Designing a minibinder against a Jeotgalibaca porci protein

The binder covers a surface that runs from a helix with hydrophobic and basic side chains, across tyrosine-bearing strands, to a group of loops. The target is an alpha-glucosidase C-terminal domain-containing protein from Jeotgalibaca porci, and the 91-residue binder meets it with two helices.

Target sequence: NVEKEIADGKIFPYYQKLIQLRKEMPLISDGSYKGILLDDKEVYAYVREKDGQRLLVLNHFYGTDYTLTLPEEYVDEAAEVVIGNYETACLQKEMTLRPYETVAFLLK

Starting binder: GLSEKEELRLIKQRKYGFWLIDNIVMLIADLEEEAEEEGDEEEVARLRRLQARFPAAYNRFYARLENEDDDLEEAQEILDEFEEIKKELLN

Co-folded model of the target and the binder:
């Protein structure tokens, strides 16, 4: 049932939304790339930067809640969610990612 | 279950899969926009065919995560499909 929920509702529209965001946001299309949290075994994360704006992307690939400590330079409680597979998300120092959560934040 | 070495390889495969997905999404968007601006209908058609392959591979990737599927060969097959799509995008 988990596979069906992903296929039916969240993953395919998410992919199409990513393509549209790429077309609309120079930060996503032209921004630099820097991998972060490289030692983490449950998360794939990176930052894009362009003209002083930064995008932080977090991808959690396990099916339980996972708490990580975000590097201080990326902590931003005012950050806006640009895209995510859950309805809401907040970027804070003790970051808890839900099962299979994928989210991108625009930092201030 | 998987040995410690196999678990580390699976983790690397998952991270690489996410990386490939991000690169493919960025390439498709950039190339499609450029082809449309230039009126290159043949290139738009090529990109649309590649876009049709990508959602299926994307859905397989995520379905395996949700099912906690640890088959290293199937994981590699999906990565190989992503790499093929990326390579064709760059041609």
């Amino acid at each position: 049932n988990v596979e069906k929920e992903i296929a039916d509702g969240k993953i395919f529209p998410y992919y199409q939304k990513l393509i549209q965001l790429r077309k609309e946001m120079p930060l996503i299309s032209d921004g630099s790339y820097k991998g972060i949290l490289l030692d983490d075994k449950e998360v794939y994360a990176y930052v894009r930067e362009k003209d002083g704006q930064r995008l932080l992307v977090l991808n959690h690939f396990y099916g339980t809640d996972y708490t990580l400590t975000l590097p201080e330079e990326y902590v931003d409680e005012a950050a806006e969610v640009v895209i995510g597979n859950y309805e809401t998300a907040c970027l804070q120092k003790e970051m808890t990612l839900r099962p299979y959560e994928t989210v991108a934040f625009l930092l201030k | 279950g998987l040995s410690e070495k196999e678990e580390l390889r699976l983790i690397k495969q998952r991270k690489y899969g996410f990386w490939l997905i991000d690169n493919i999404v960025m390439l498709i968007a950039d190339l499609e926009e450029e082809a449309e601006e230039e009126g290159d209908e043949e290139e738009v058609a090529r990109l649309r065919r590649l876009q049709a392959r990508f959602p299926a591979a994307y859905n397989r990737f995520y379905a395996r995560l949700e099912n906690e599927d640890d088959d290293l060969e199937e994981a590699q097959e999906i990565l190989d499909e992503f790499e093929e799509i990326k390579k064709e995008l760059l041609n």

All structures and outcomes here are computed, and none has been tested in the laboratory. Each variant is built on and compared with the template, the best design so far. Replacements are always in the binder.

1. What does R14G do in the binder's first helix? Computed binding goes down sharply. The arginine lies against the target's F61 and Y62, and with glycine the binder cannot be placed reliably. Glycine probably both uncovers these rings and loosens the helix.

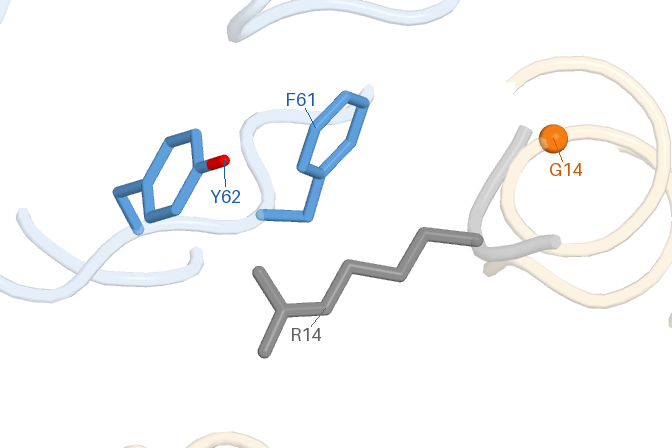
R14G overlaid on the template's pose near target F61 and Y62, with the old side chain gray, the new residue orange and target residues blue. In every panel, a dashed line is a polar contact in that particular model; the discussion ignores those that don't recur across predictions.

2. How does E32Q/Y58N fare? It is predicted to impair binding. In the template, E32 forms a salt bridge with target K23, and binder Y58, on the second helix, rests on target I11 and Y15. The variant's placement is uncertain, and either replacement could be responsible.

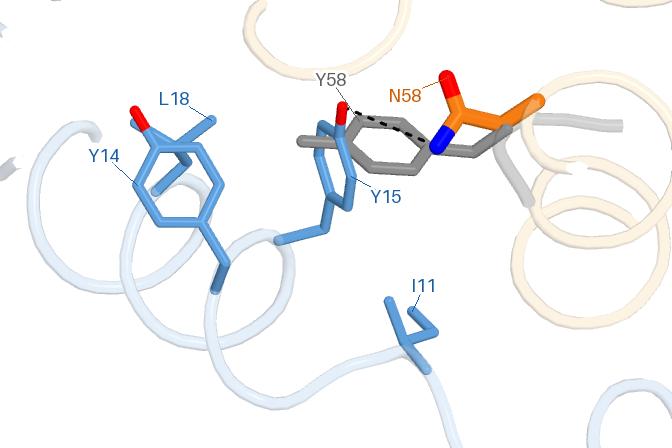
Y58N with target I11, Y14, Y15 and L18.

3. What follows from M26L, in the first helix? It is predicted to improve binding and becomes the template. Methionine touches target R22 and R48, whereas leucine sits against L18, R22 and I28, a more hydrophobic setting that may suit its branched shape. The binder shifts: among other changes, its A29 reaches target I19 and its E33 pairs with target R22, while its E32 loses the salt bridge.

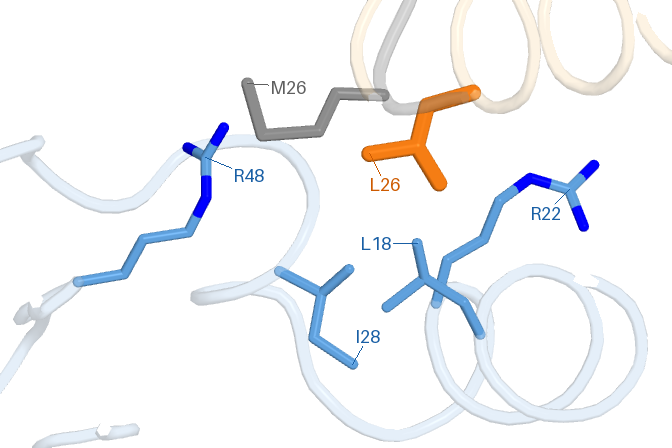
M26L among target L18, R22, I28 and R48.

4. What happens when Y58F removes a hydroxyl? The replacement is computed to be unfavorable. The ring still meets target I11, F12 and Y15, but its hydrogen bond to the F12 backbone disappears. Binder L26 and A29 also lose contacts with the target helix, so that bond may be only part of the cost.

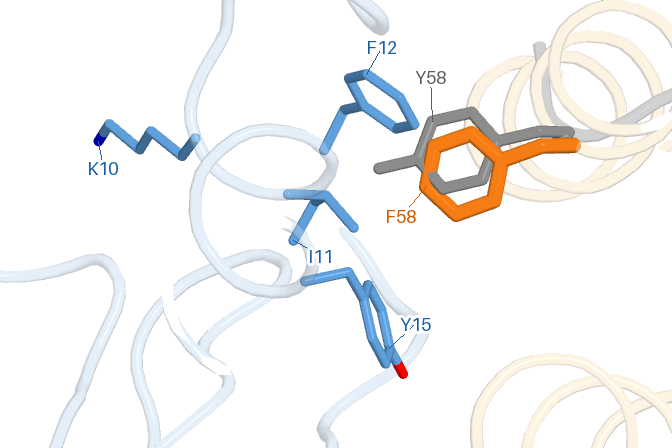
Y58F beside target K10, I11, F12 and Y15.

5. And Y58E, at the same position? Computed binding goes down. Glutamate keeps contact with target Y15 but gives up I11 and F12, suggesting that a charged side chain covers this hydrophobic patch less well than a ring.

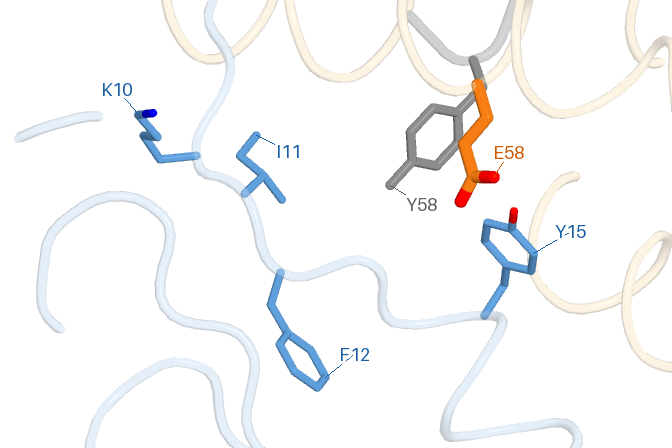
Y58E beside target K10, I11, F12 and Y15.

6. What comes of D22V/D30S, which removes two acids from the first helix? It is predicted to impair binding severely. In the template, D22 hydrogen-bonds to target Y46 and binder D30 forms a salt bridge with target R22. The variant has no dependable pose, plausibly for lack of these polar links, though their effects cannot be separated.

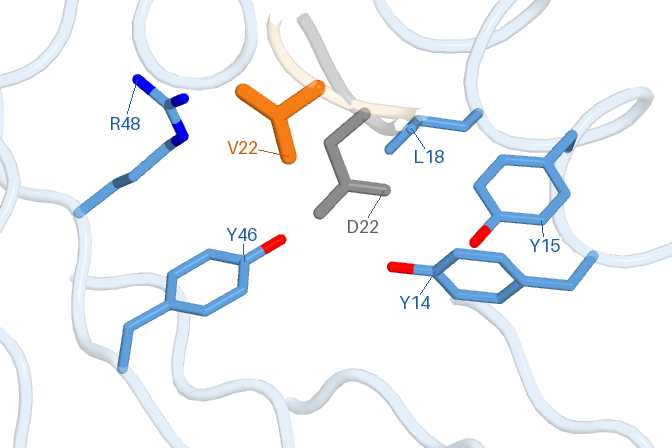
D22V overlaid on the template's pose near target Y15, L18, Y46 and R48.

7. How does the end of the second helix respond to L65H? Computed binding falls steeply. Leucine lies against target F61 and shares a backbone hydrogen bond with target Y100. With histidine the binder's position becomes uncertain, perhaps because a polar ring fits poorly there or within the binder's own fold.

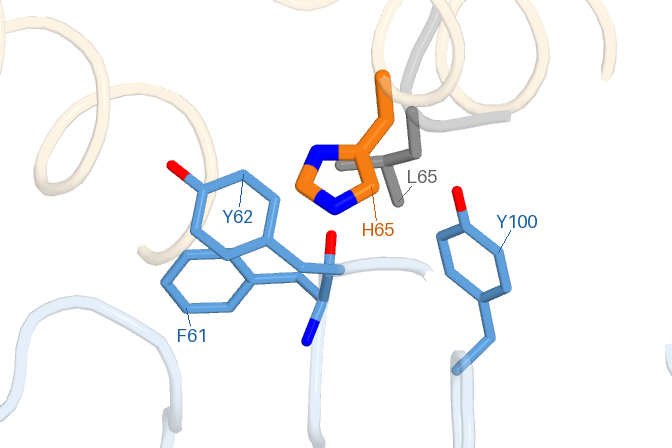
L65H overlaid on the template's pose near target F61, Y62 and Y100.

8. What does the added bulk of V25F bring? It is computed to be strongly unfavorable. Valine touches both Y15 and I19 on the target helix. Phenylalanine keeps only Y15, and binder L26 loses target I28, as though the ring were too large to let the helices sit close.

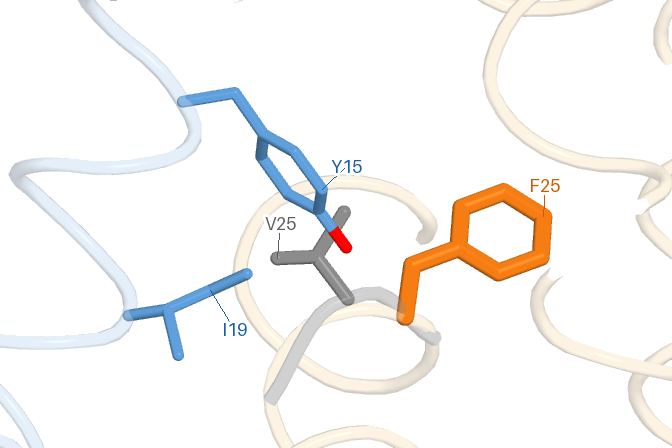
V25F with target Y15 and I19.

9. Where does R14I/F18E lead? Computed binding drops a long way. Binder R14 normally touches target F61 and hydrogen-bonds to target Y62, while binder F18 nestles among target Y44, N59 and F61. No reliable complex emerges. Burying a charge at position 18 could be costly, but so could losing the arginine.

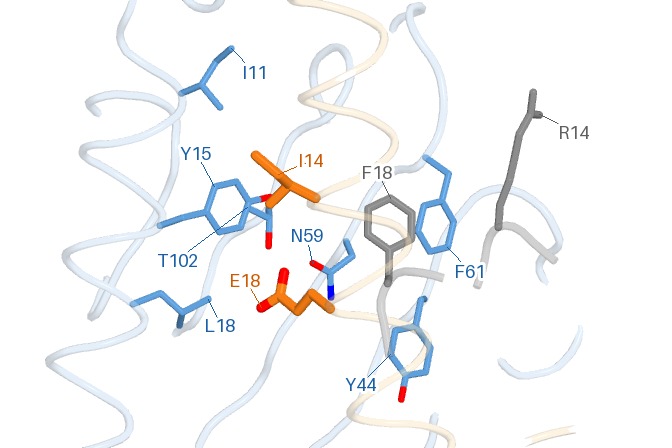
R14I/F18E with target residues including Y15, Y44, N59 and F61.

10. What is the effect of K15W, in the first helix? It is predicted to impair binding greatly. Lysine runs along target Y44 and F61 and hydrogen-bonds to the backbone of target L38 and D40. Tryptophan probably cannot match that slender reach and charged tip, and the binder finds no convincing position.

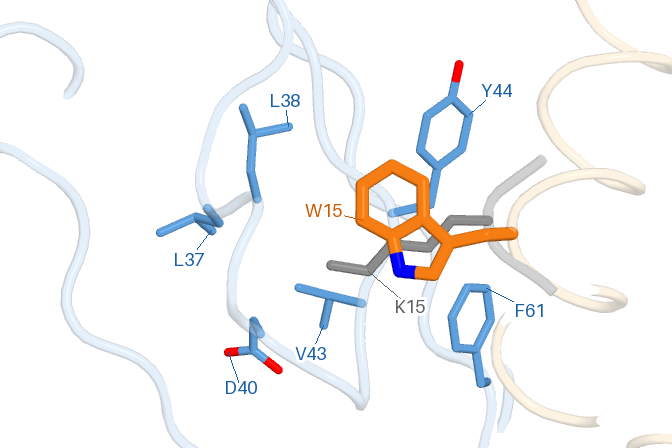
K15W near target L37, L38, D40, Y44 and F61.

11. How does a negative charge do in L65E? The replacement is computed to be highly unfavorable. Where leucine rests on target F61, glutamate leaves the whole pose in doubt. As with histidine, polarity seems poorly tolerated here.

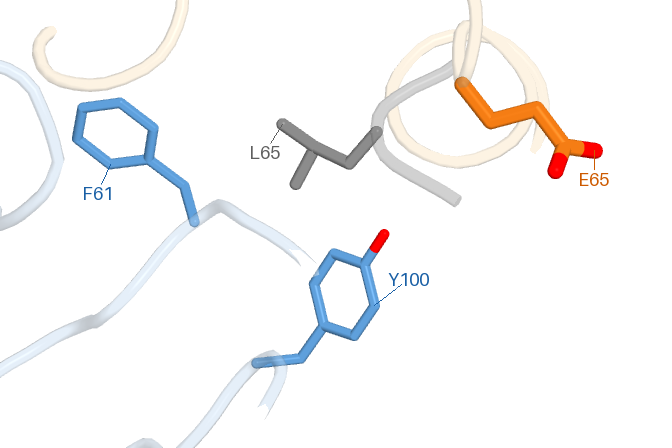
L65E overlaid on the template's pose near target F61 and Y100.

12. What about the combination W19V/L65H? Computed binding goes far down. In the template, W19 touches target Y33 and binder L65 touches target F61, but the variant cannot be placed with confidence. L65H alone already causes a large drop, so the effect of W19V remains unknown.

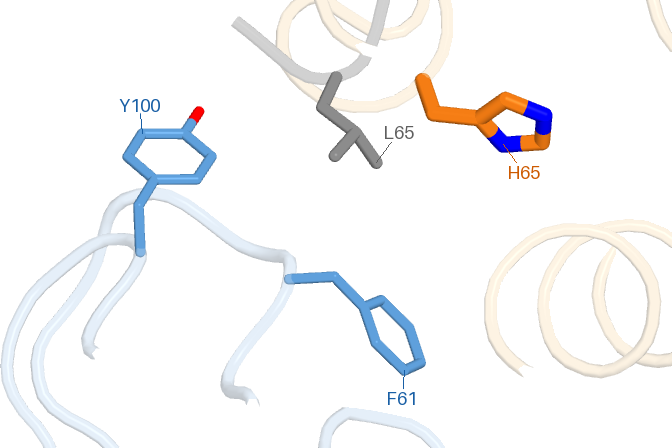
L65H overlaid on the template's pose near target F61 and Y100.

13. What does D22E/Y62Q do, with a replacement in each helix? Computed binding goes up, and both replacements enter the template. The longer glutamate keeps the hydrogen bond to target Y46 and now also lies against that residue. Binder position 62 lets go of target F12, and binder Y58 loses its hydrogen bond to the F12 backbone. The closer fit at position 22 may outweigh these losses, but neither replacement is tested alone.

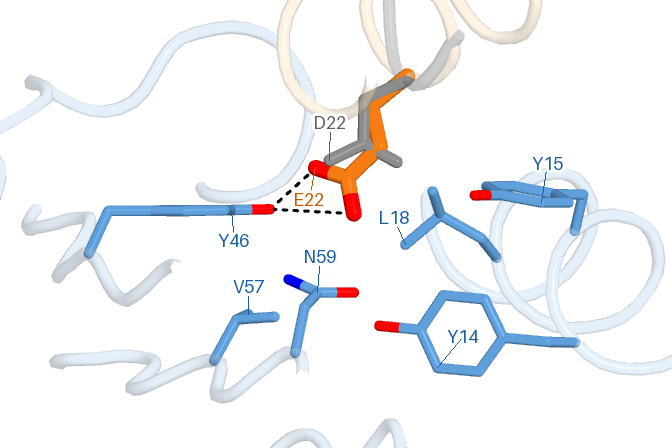
D22E among target Y15, L18, Y46, V57 and N59.

14. How does E68V fare, in the loop after the second helix? It is predicted to impair binding. Glutamate only grazes target Y62, whereas valine settles against it, as does binder R14. These added contacts do not explain the decline.

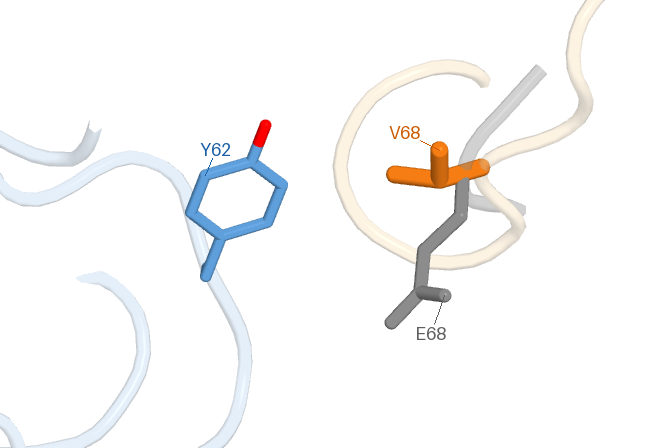
E68V beside target Y62.

15. What happens when A29M lengthens a side chain on the first helix? The change is computed to be very unfavorable. Alanine fits against target I19 and R22, with a backbone hydrogen bond to the latter. Methionine yields no trustworthy pose, probably because there is too little room.

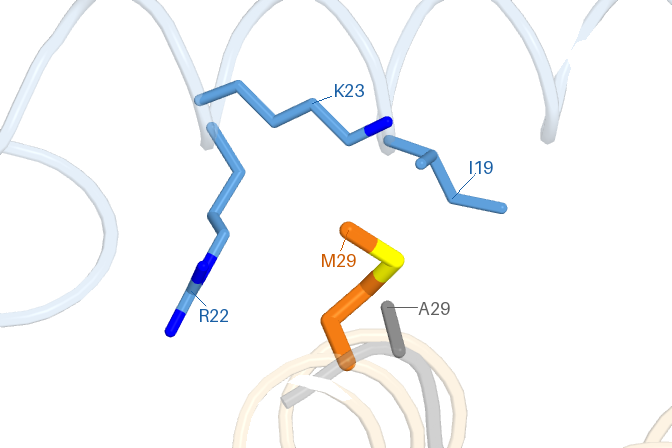
A29M near target I19, R22 and K23.

16. What does L65P bring? Computed binding goes down heavily. Leucine contacts target F61, while the proline variant has no well-defined placement. Proline lacks the backbone hydrogen that a helix uses, so it may distort the binder itself.

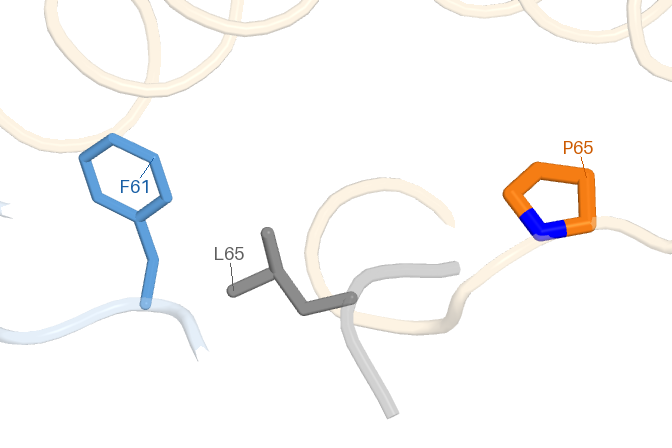
L65P overlaid on the template's pose near target F61.

17. What if A29G removes a methyl group? This is predicted to impair binding. Glycine hardly reaches target I19 and R22, and the backbone hydrogen bond is gone. New contacts from binder R14 to target Y62 and from binder D30 to target R22 apparently do not compensate.

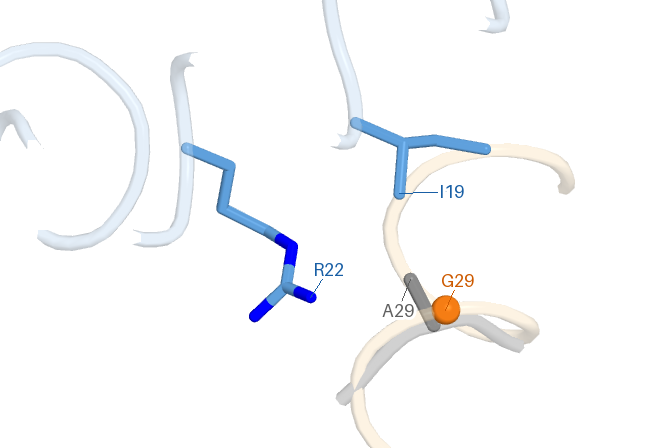
A29G with target I19 and R22.

18. How does reversing a loop charge with E68R turn out? It is computed to be favorable and joins the template. Arginine lies against target Y62, which glutamate only brushes. Binder R14 also closes onto that ring, while binder L65 leaves target F61. Valine makes similar gains without benefit, so arginine's charge or length may be what matters.

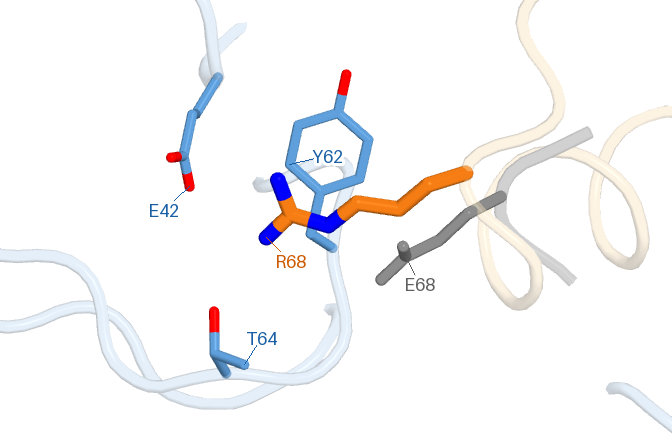
E68R near target E42, Y62 and T64.

19. What results from R14K/Q51R? Computed binding is essentially unchanged, and the template stays. Lysine keeps the contact with target F61 and the hydrogen bond to target Y62, though it no longer lies against that tyrosine. Binder position 51, on the second helix, makes no lasting target contact with either side chain.

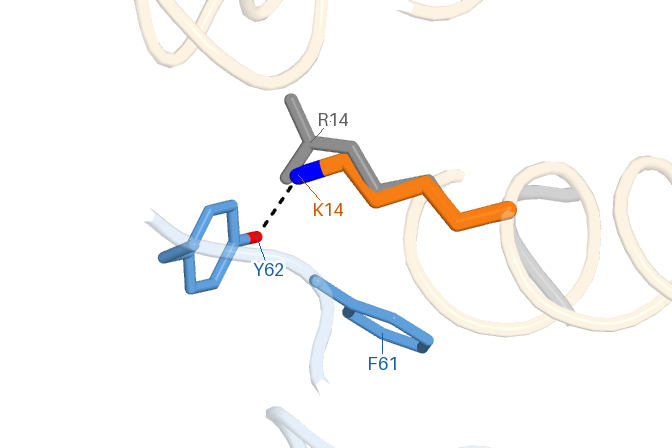
R14K beside target F61 and Y62.

The best design carries D22E/M26L/Y62Q/E68R. It is predicted to bind far better than the starting binder, and its interface is modelled with confidence.

Final sequence: GLSEKEELRLIKQRKYGFWLIENIVLLIADLEEEAEEEGDEEEVARLRRLQARFPAAYNRFQARLENRDDDLEEAQEILDEFEEIKKELLN

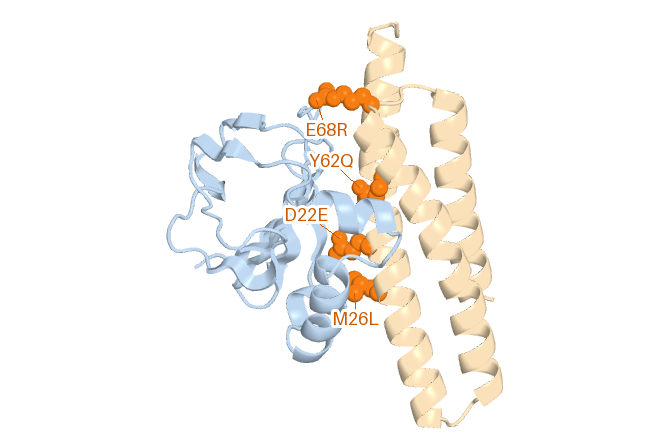
The final complex, with the target pale blue, the binder pale orange and the side chains that differ from the start as orange spheres.

The predictions favor a binder whose first helix carries most of the interface. At one end, long basic side chains at positions 14 and 15 and a phenylalanine at 18 cover the target's Y44, F61 and Y62, with the lysine at 15 also bonding to loop backbone. In the middle, an acid at 22 reaches target Y46. Against the target helix, the favored side chains are compact and hydrophobic: valine at 25, leucine at 26 and alanine at 29. Acids at 30 and 33 meet the target's R22 and K23.

Elsewhere on the binder, the predictions favor tyrosine at 58, arginine at 68 and leucine at 65, although that leucine's lost target contact suggests it may chiefly support the fold. They argue against glycine at 14 or 29, bulky replacements at 15, 25 or 29, phenylalanine or glutamate at 58, polar residues or proline at 65, and valine at 68.